Mutations in a minibinder against the thioredoxin domain of Arabidopsis TDX

The binder covers a patch made mostly of loops, around the tryptophan and first cysteine of the WCGPC motif in the thioredoxin domain of TDX, a TPR repeat-containing thioredoxin from Arabidopsis thaliana. Every structure here is a prediction, and every outcome is inferred from those structures without any measurement.

Target sequence: RRKQQEAQEREAQAALNDGEVISIHSTSELEAKTKAAKKASRLLILYFTATWCGPCRYMSPLYSNLATQHSRVVFLKVDIDKANDVAASWNISSVPTFCFIRDGKEVDKVVGADKGSLEQKIAQHSS

Starting minibinder, 80 residues: MRLTYEEKGFKIKFESDGDYGHFSPKKGDRKASKLKVAIRNGKVIVYIPDKFENFTEEEAKEFKKVLKKAVKKVEKRINQ

A model of the two together, with the target as the first chain:
Amino acid sequence: RRKQQEAQEREAQAALNDGEVISIHSTSELEAKTKAAKKASRLLILYFTATWCGPCRYMSPLYSNLATQHSRVVFLKVDIDKANDVAASWNISSVPTFCFIRDGKEVDKVVGADKGSLEQKIAQHSS
Amino acid sequence: MRLTYEEKGFKIKFESDGDYGHFSPKKGDRKASKLKVAIRNGKVIVYIPDKFENFTEEEAKEFKKVLKKAVKKVEKRINQ
Repeated sequence: RRKQQEAQEREAQAALNDGEVISIHSTSELEAKTKAAKKASRLLILYFTATWCGPCRYMSPLYSNLATQHSRVVFLKVDIDKANDVAASWNISSVPTFCFIRDGKEVDKVVGADKGSLEQKIAQHSS
Repeated sequence: MRLTYEEKGFKIKFESDGDYGHFSPKKGDRKASKLKVAIRNGKVIVYIPDKFENFTEEEAKEFKKVLKKAVKKVEKRINQ
């Protein structure tokens, strides 16, 4: 029974790819990642971006660096031009947008290419 | 398509052709850079920069609130 629980935790942990940004292509994939993060009791960030988003070009390398610095936080990325269903389900009206999720619920949000707020809120919700 | 929204001294013009468009924001005589927009399934997606040219930081905070309302008005008209 203990070995089954450890195996389930290892599976959830492996699905989260610590230190990397995970690209999400569908609502089903997002649900799988949010469930895994909830099981692992980890903060999850959902970053909405777009191909022709100039401000997103500024934020994307920062987001990747934050993933390496905060390996316990799950960093997801959604391109709204490729995963339309996810953007619609979340009522996204601007990019970049960063949604902070804990226990399957949104607990905070950053709208726009605001590096300071993103870093501050990661620190706030990671503690 | 063309639409203008005004609130709290901001004037925001929206223009689109097909699936893309832009907002042209100003406050009084001060113009910020155009904000690109993608239109997807009746939704308006605005590209939000770190700073709004010619707006102060306080004006940018207020403008984001006004812009959200302008987005909703454009979406309502698109979905009529």

At the start, the binder lays its fifth strand along a target loop, with backbone hydrogen bonds from binder V46 to target S93 and V95, and from binder I48, just past the strand, to V95. Binder R40 forms a salt bridge with target D81. Each round makes one mutation in the working design, the best binder so far, and is judged against it.

Round 1 makes K to Y at position 64, and the modelled interface deteriorates. The lysine, on the binder's first helix, donates a hydrogen bond to the backbone of target V111. A stiffer aromatic side chain may be unable to follow it, but the variant cannot be placed reliably on the target, so that is conjecture. The lysine stays.

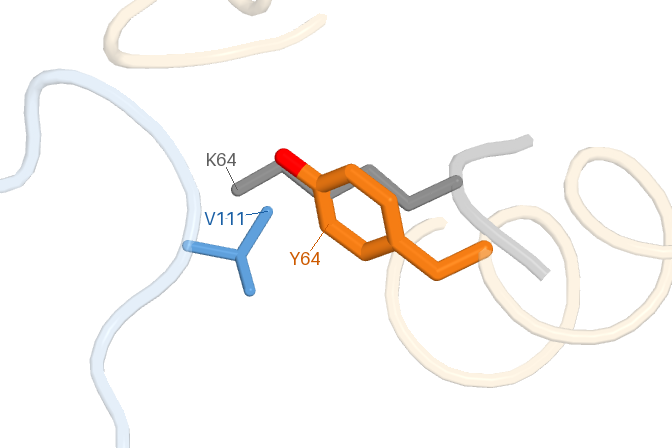
K to Y at position 64 beside target V111, with the old side chain gray, the new one orange and the target blue. Throughout, dashed lines are the polar contacts of just the one model drawn; the text goes by what most predictions agree on, which may be fewer bonds.

In round 2, D to I at position 50 is predicted to impair binding. The aspartate sits in the loop after the fifth strand and rests against target A113. With isoleucine, no dependable binding mode emerges. Perhaps a branched, greasy side chain suits this loop less well than a short polar one. D50 is retained.

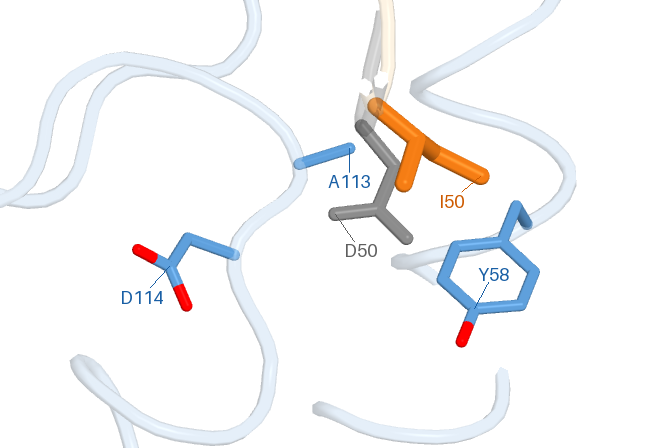
D to I at position 50, with target Y58, A113 and D114.

Round 3, P to I at position 49, underperforms in silico. The binder's proline lies against target P55, and the isoleucine variant has no convincing docked arrangement. Both side chains are nonpolar, so the loss may lie in the ring's restraint on the loop backbone. The proline remains.

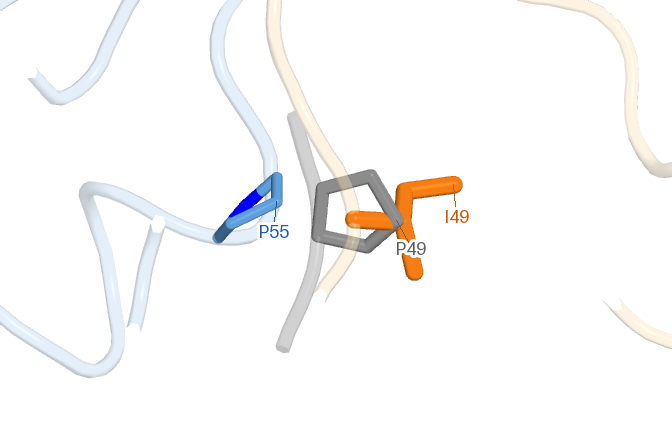
P to I at position 49, next to target P55.

With I to S at position 45 in round 4, the modelled interface deteriorates sharply. The isoleucine projects from the fifth strand into a patch formed by target I80, S93, S94 and V95. Serine leaves the binder's placement uncertain, probably because it is too small and polar to cover that nonpolar surface. The mutation is dropped.

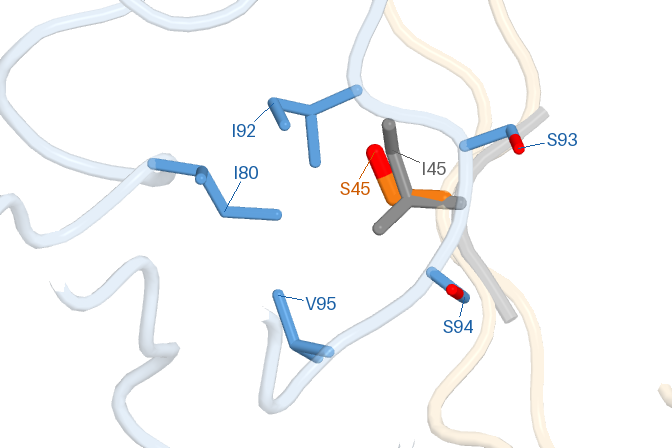
I to S at position 45, laid onto the earlier design's pose, with target I80, I92, S93, S94 and V95.

Round 5 tries I to N at position 45, which is predicted to impair binding severely. Again the fit against target I80 and V95 gives way to an unreliable complex. Asparagine is closer to isoleucine in size than serine is, which suggests that the site needs hydrophobic character as well as volume. The starting sequence is still the working design.

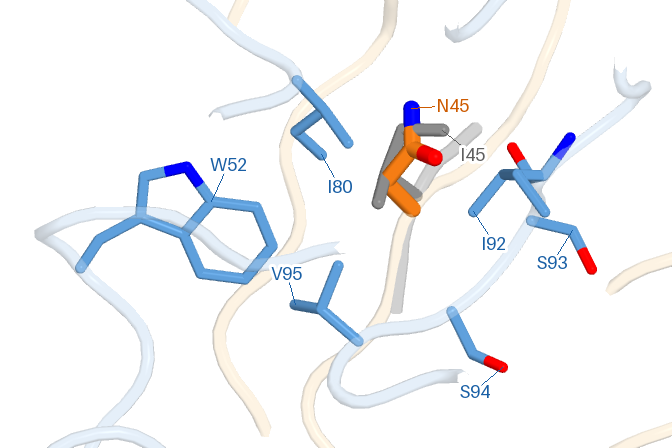
I to N at position 45, among target W52, I80, I92, S93, S94 and V95.

Round 6 brings I to M at position 48, and the modelled interface improves greatly. Like isoleucine, methionine lies against target S94 and G112 and keeps the backbone hydrogen bond to V95. Its backbone now also bonds to target A113, while binder K64 loses its bond to target V111. An unbranched, flexible side chain plausibly lets this segment settle more comfortably between the target loops. M48 enters the working design.

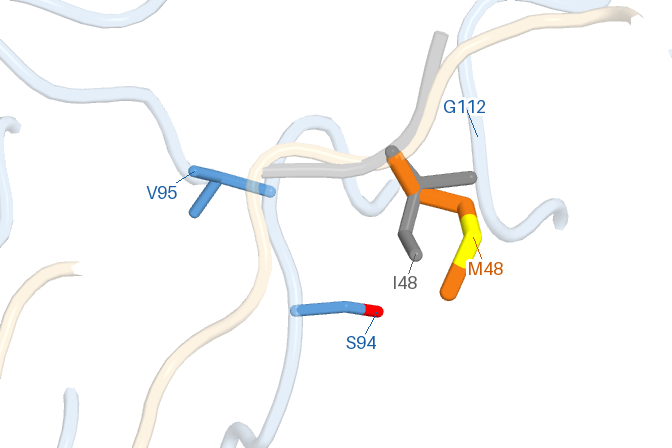
I to M at position 48, with target S94, V95 and G112.

In round 7, P to W at position 49 underperforms by a wide margin in silico. Proline now only grazes target P55, G112 and A113, and tryptophan merely brushes target V111. Binder A38 gains contact with target W52, but binder Y47 comes away from target P55 and V95, and M48 loses its backbone bond to V95. Together with round 3, this suggests that proline holds its neighbours in position, and it is kept.

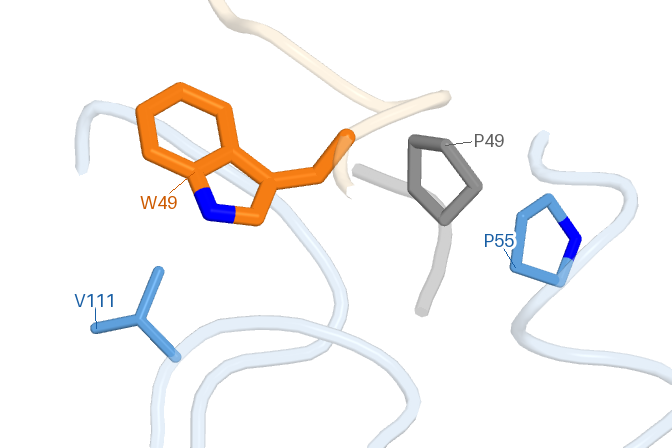
P to W at position 49, with target P55 and V111.

Round 8, K to D at position 36, is predicted to improve binding. Neither residue makes a persistent contact with the target from this site on the fourth strand, so the contacts do not explain the gain. The charge reversal might act at a distance or through the binder's own fold. D36 is carried forward with M48.

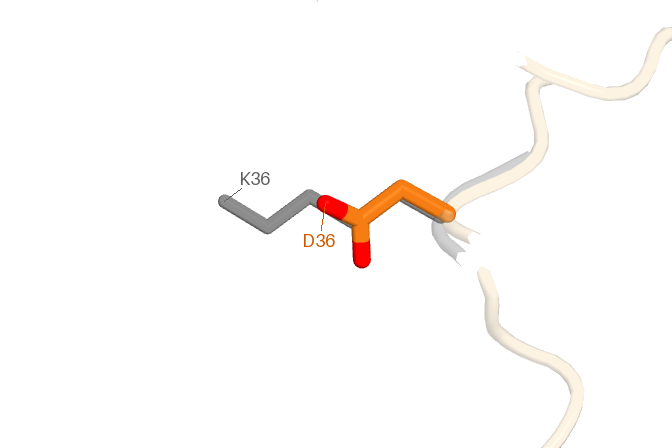
K to D at position 36, with no target residue near enough to draw.

Round 9 makes I to R at position 45, and the modelled interface deteriorates badly. Where isoleucine nestles against target I80, S93, S94 and V95, arginine yields no trustworthy complex. Burying a long, charged side chain here is presumably costly, in keeping with the hydrophobic preference suggested by serine and asparagine. I45 stays.

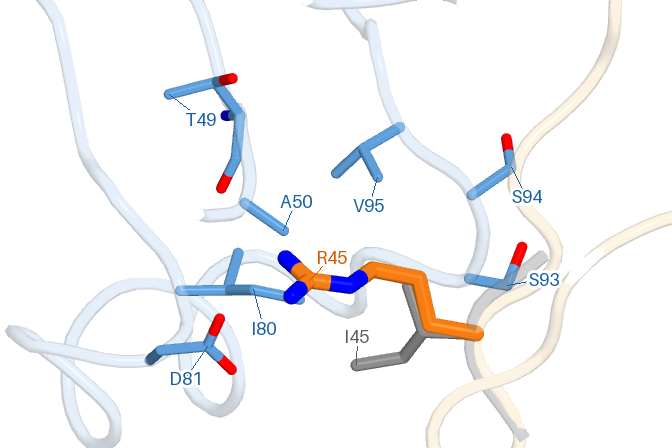
I to R at position 45, laid onto the earlier design's pose, with target residues including I80, D81, S94 and V95.

In round 10, M to I at position 48 underperforms in silico. The restored isoleucine touches target V111 as well as S94 and G112, and binder K64 regains its bond to V111. The backbone bonds to target V95 and A113 both survive, so the A113 bond alone cannot account for methionine's advantage. The contacts leave it unexplained, though branching close to the backbone may make for a less comfortable fit. M48 is kept.

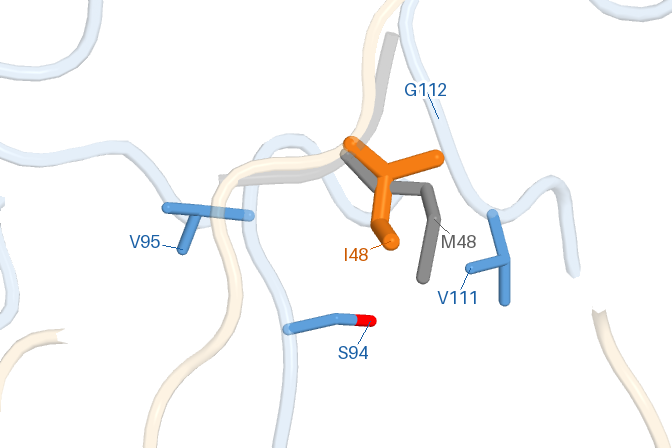
M to I at position 48, with target S94, V95, V111 and G112.

V to K at position 44, in round 11, is predicted to impair binding greatly. Valine only skims target S93, yet with lysine the binder finds no reliable seat. Valine favors strand geometry, so its role may be to support the fifth strand just ahead of I45 and V46. The working design is unchanged.

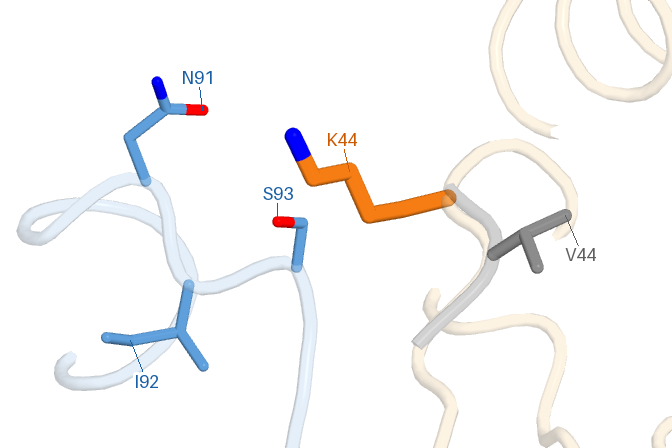
V to K at position 44, laid onto the earlier design's pose, with target N91, I92 and S93.

Round 12 makes Y to A at position 47, and the variant far outperforms the working design in silico. Tyrosine, on the fifth strand, contacts target A50, W52, C53, P55 and V95, and alanine retains W52, C53 and P55. Binder M48 loses its contact with target G112, but binder Y20, A38 and I45 all close onto target W52. The likely reading is that the tyrosine ring acts as a spacer, and that a methyl group lets the surrounding sheet reach the tryptophan. A47 joins the working design.

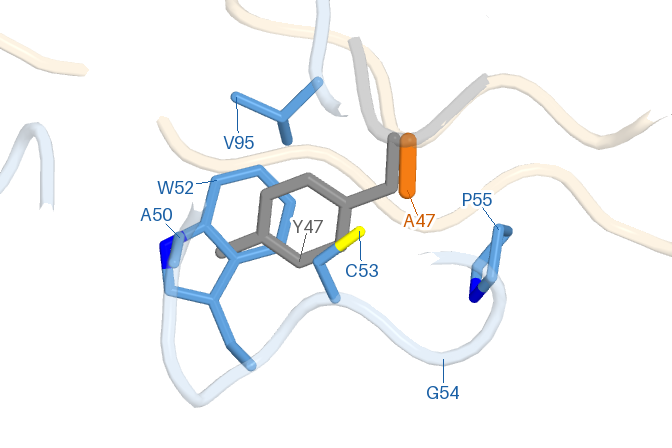
Y to A at position 47, with target A50, W52, C53, G54, P55 and V95.

With V to S at position 37 in round 13, the modelled interface is essentially unchanged. Either side chain makes only glancing contact with target W52 from the fourth strand, which may be why a change in polarity matters so little. Valine is retained.

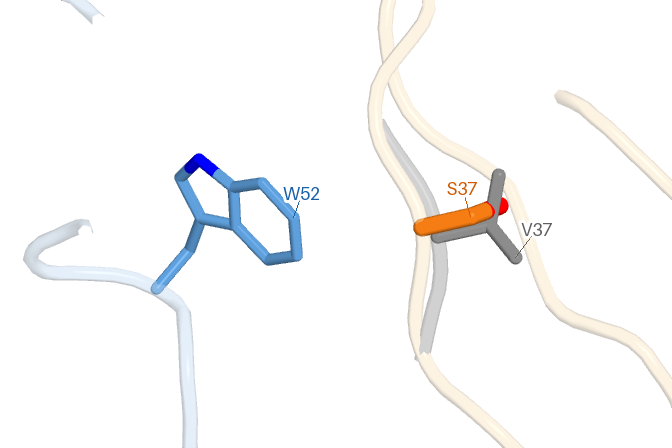
V to S at position 37, near target W52.

Round 14, S to V at position 24, performs about as well as the working design in silico. This site on the third strand has no lasting contact with the target before or after, consistent with the neutral result. The mutation is not adopted.

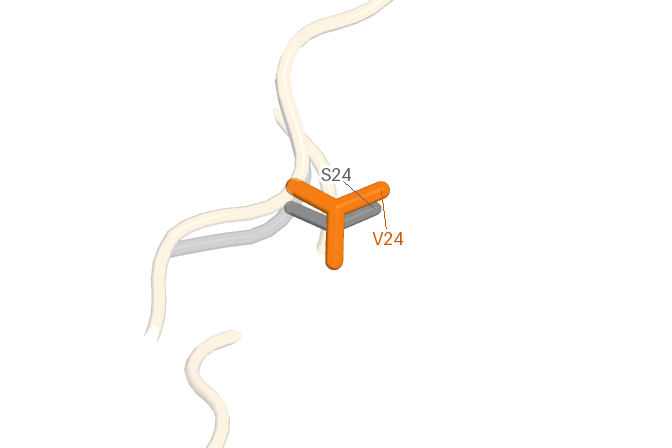
S to V at position 24, with no target residue within drawing range.

In round 15, V to F at position 44 is predicted to impair binding. Phenylalanine, like valine, hardly reaches target S93, and a new contact between binder D36 and target W52 brings no net benefit. The contacts offer no clear cause, but as with lysine, losing a compact, branched residue may disturb the strand. V44 stays.

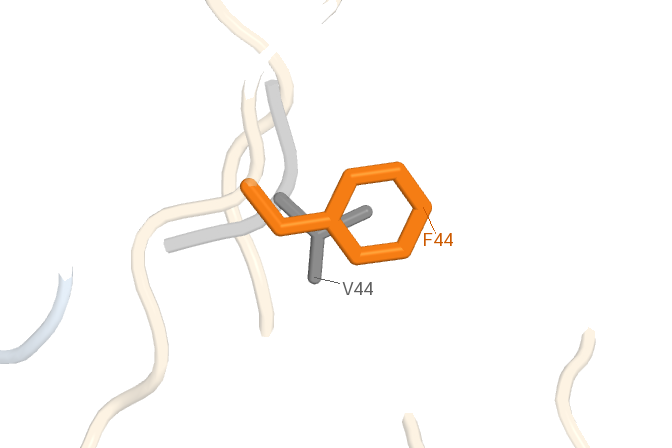
V to F at position 44, with no target residue close enough to show.

Round 16 makes Y to H at position 5, and predicted binding stays about level. Neither ring engages the target consistently from this site on the first strand, so the interface probably senses little of the exchange. The tyrosine is kept.

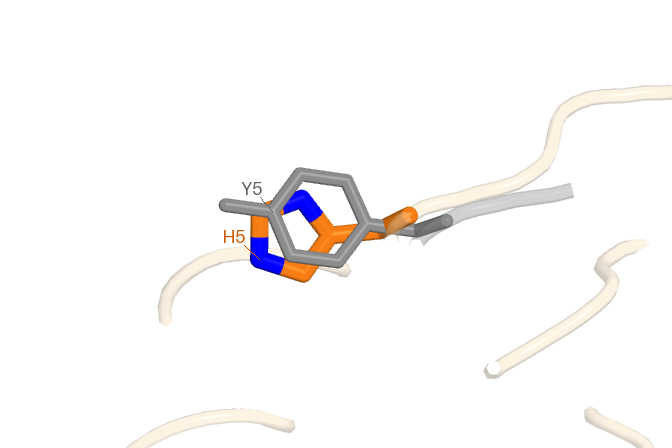
Y to H at position 5, with no target residue near enough to appear.

The best design overall is the one from round 12, which far outperforms the start in silico. It carries K to D at position 36, Y to A at position 47 and I to M at position 48, and its interface is predicted with confidence.

Final sequence: MRLTYEEKGFKIKFESDGDYGHFSPKKGDRKASKLDVAIRNGKVIVAMPDKFENFTEEEAKEFKKVLKKAVKKVEKRINQ

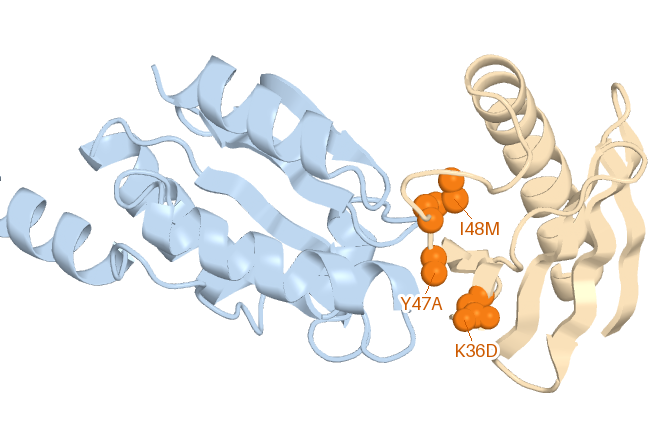
The whole final complex, with the target pale blue, the binder pale orange and the side chains that differ from the start as orange spheres.

The predictions favor a binder that pairs its backbone with the target's loops, through V46 to target S93 and V95 and through M48 to target V95 and A113. Position 45 wants a hydrophobic side chain such as isoleucine against target W52 and I80. Position 47 does better small, with alanine meeting target W52, C53 and P55 while binder Y20 and A38 gather around the tryptophan. Methionine is preferred to isoleucine at 48, and valine at 44 and proline at 49 appear to hold this segment in shape.

At the edges, the models favor aspartate over lysine at 36, lysine over tyrosine at 64, and aspartate over isoleucine at 50, although D50 ends up near the like charge of target D114. The salt bridge from binder R40 to target D81 persists, but its worth is untested. What the predictions advise against is a polar or charged residue at 45, lysine or phenylalanine at 44, a bulky replacement for the proline at 49, and a tyrosine ring at 47 that seems to keep the rest of the binder off target W52.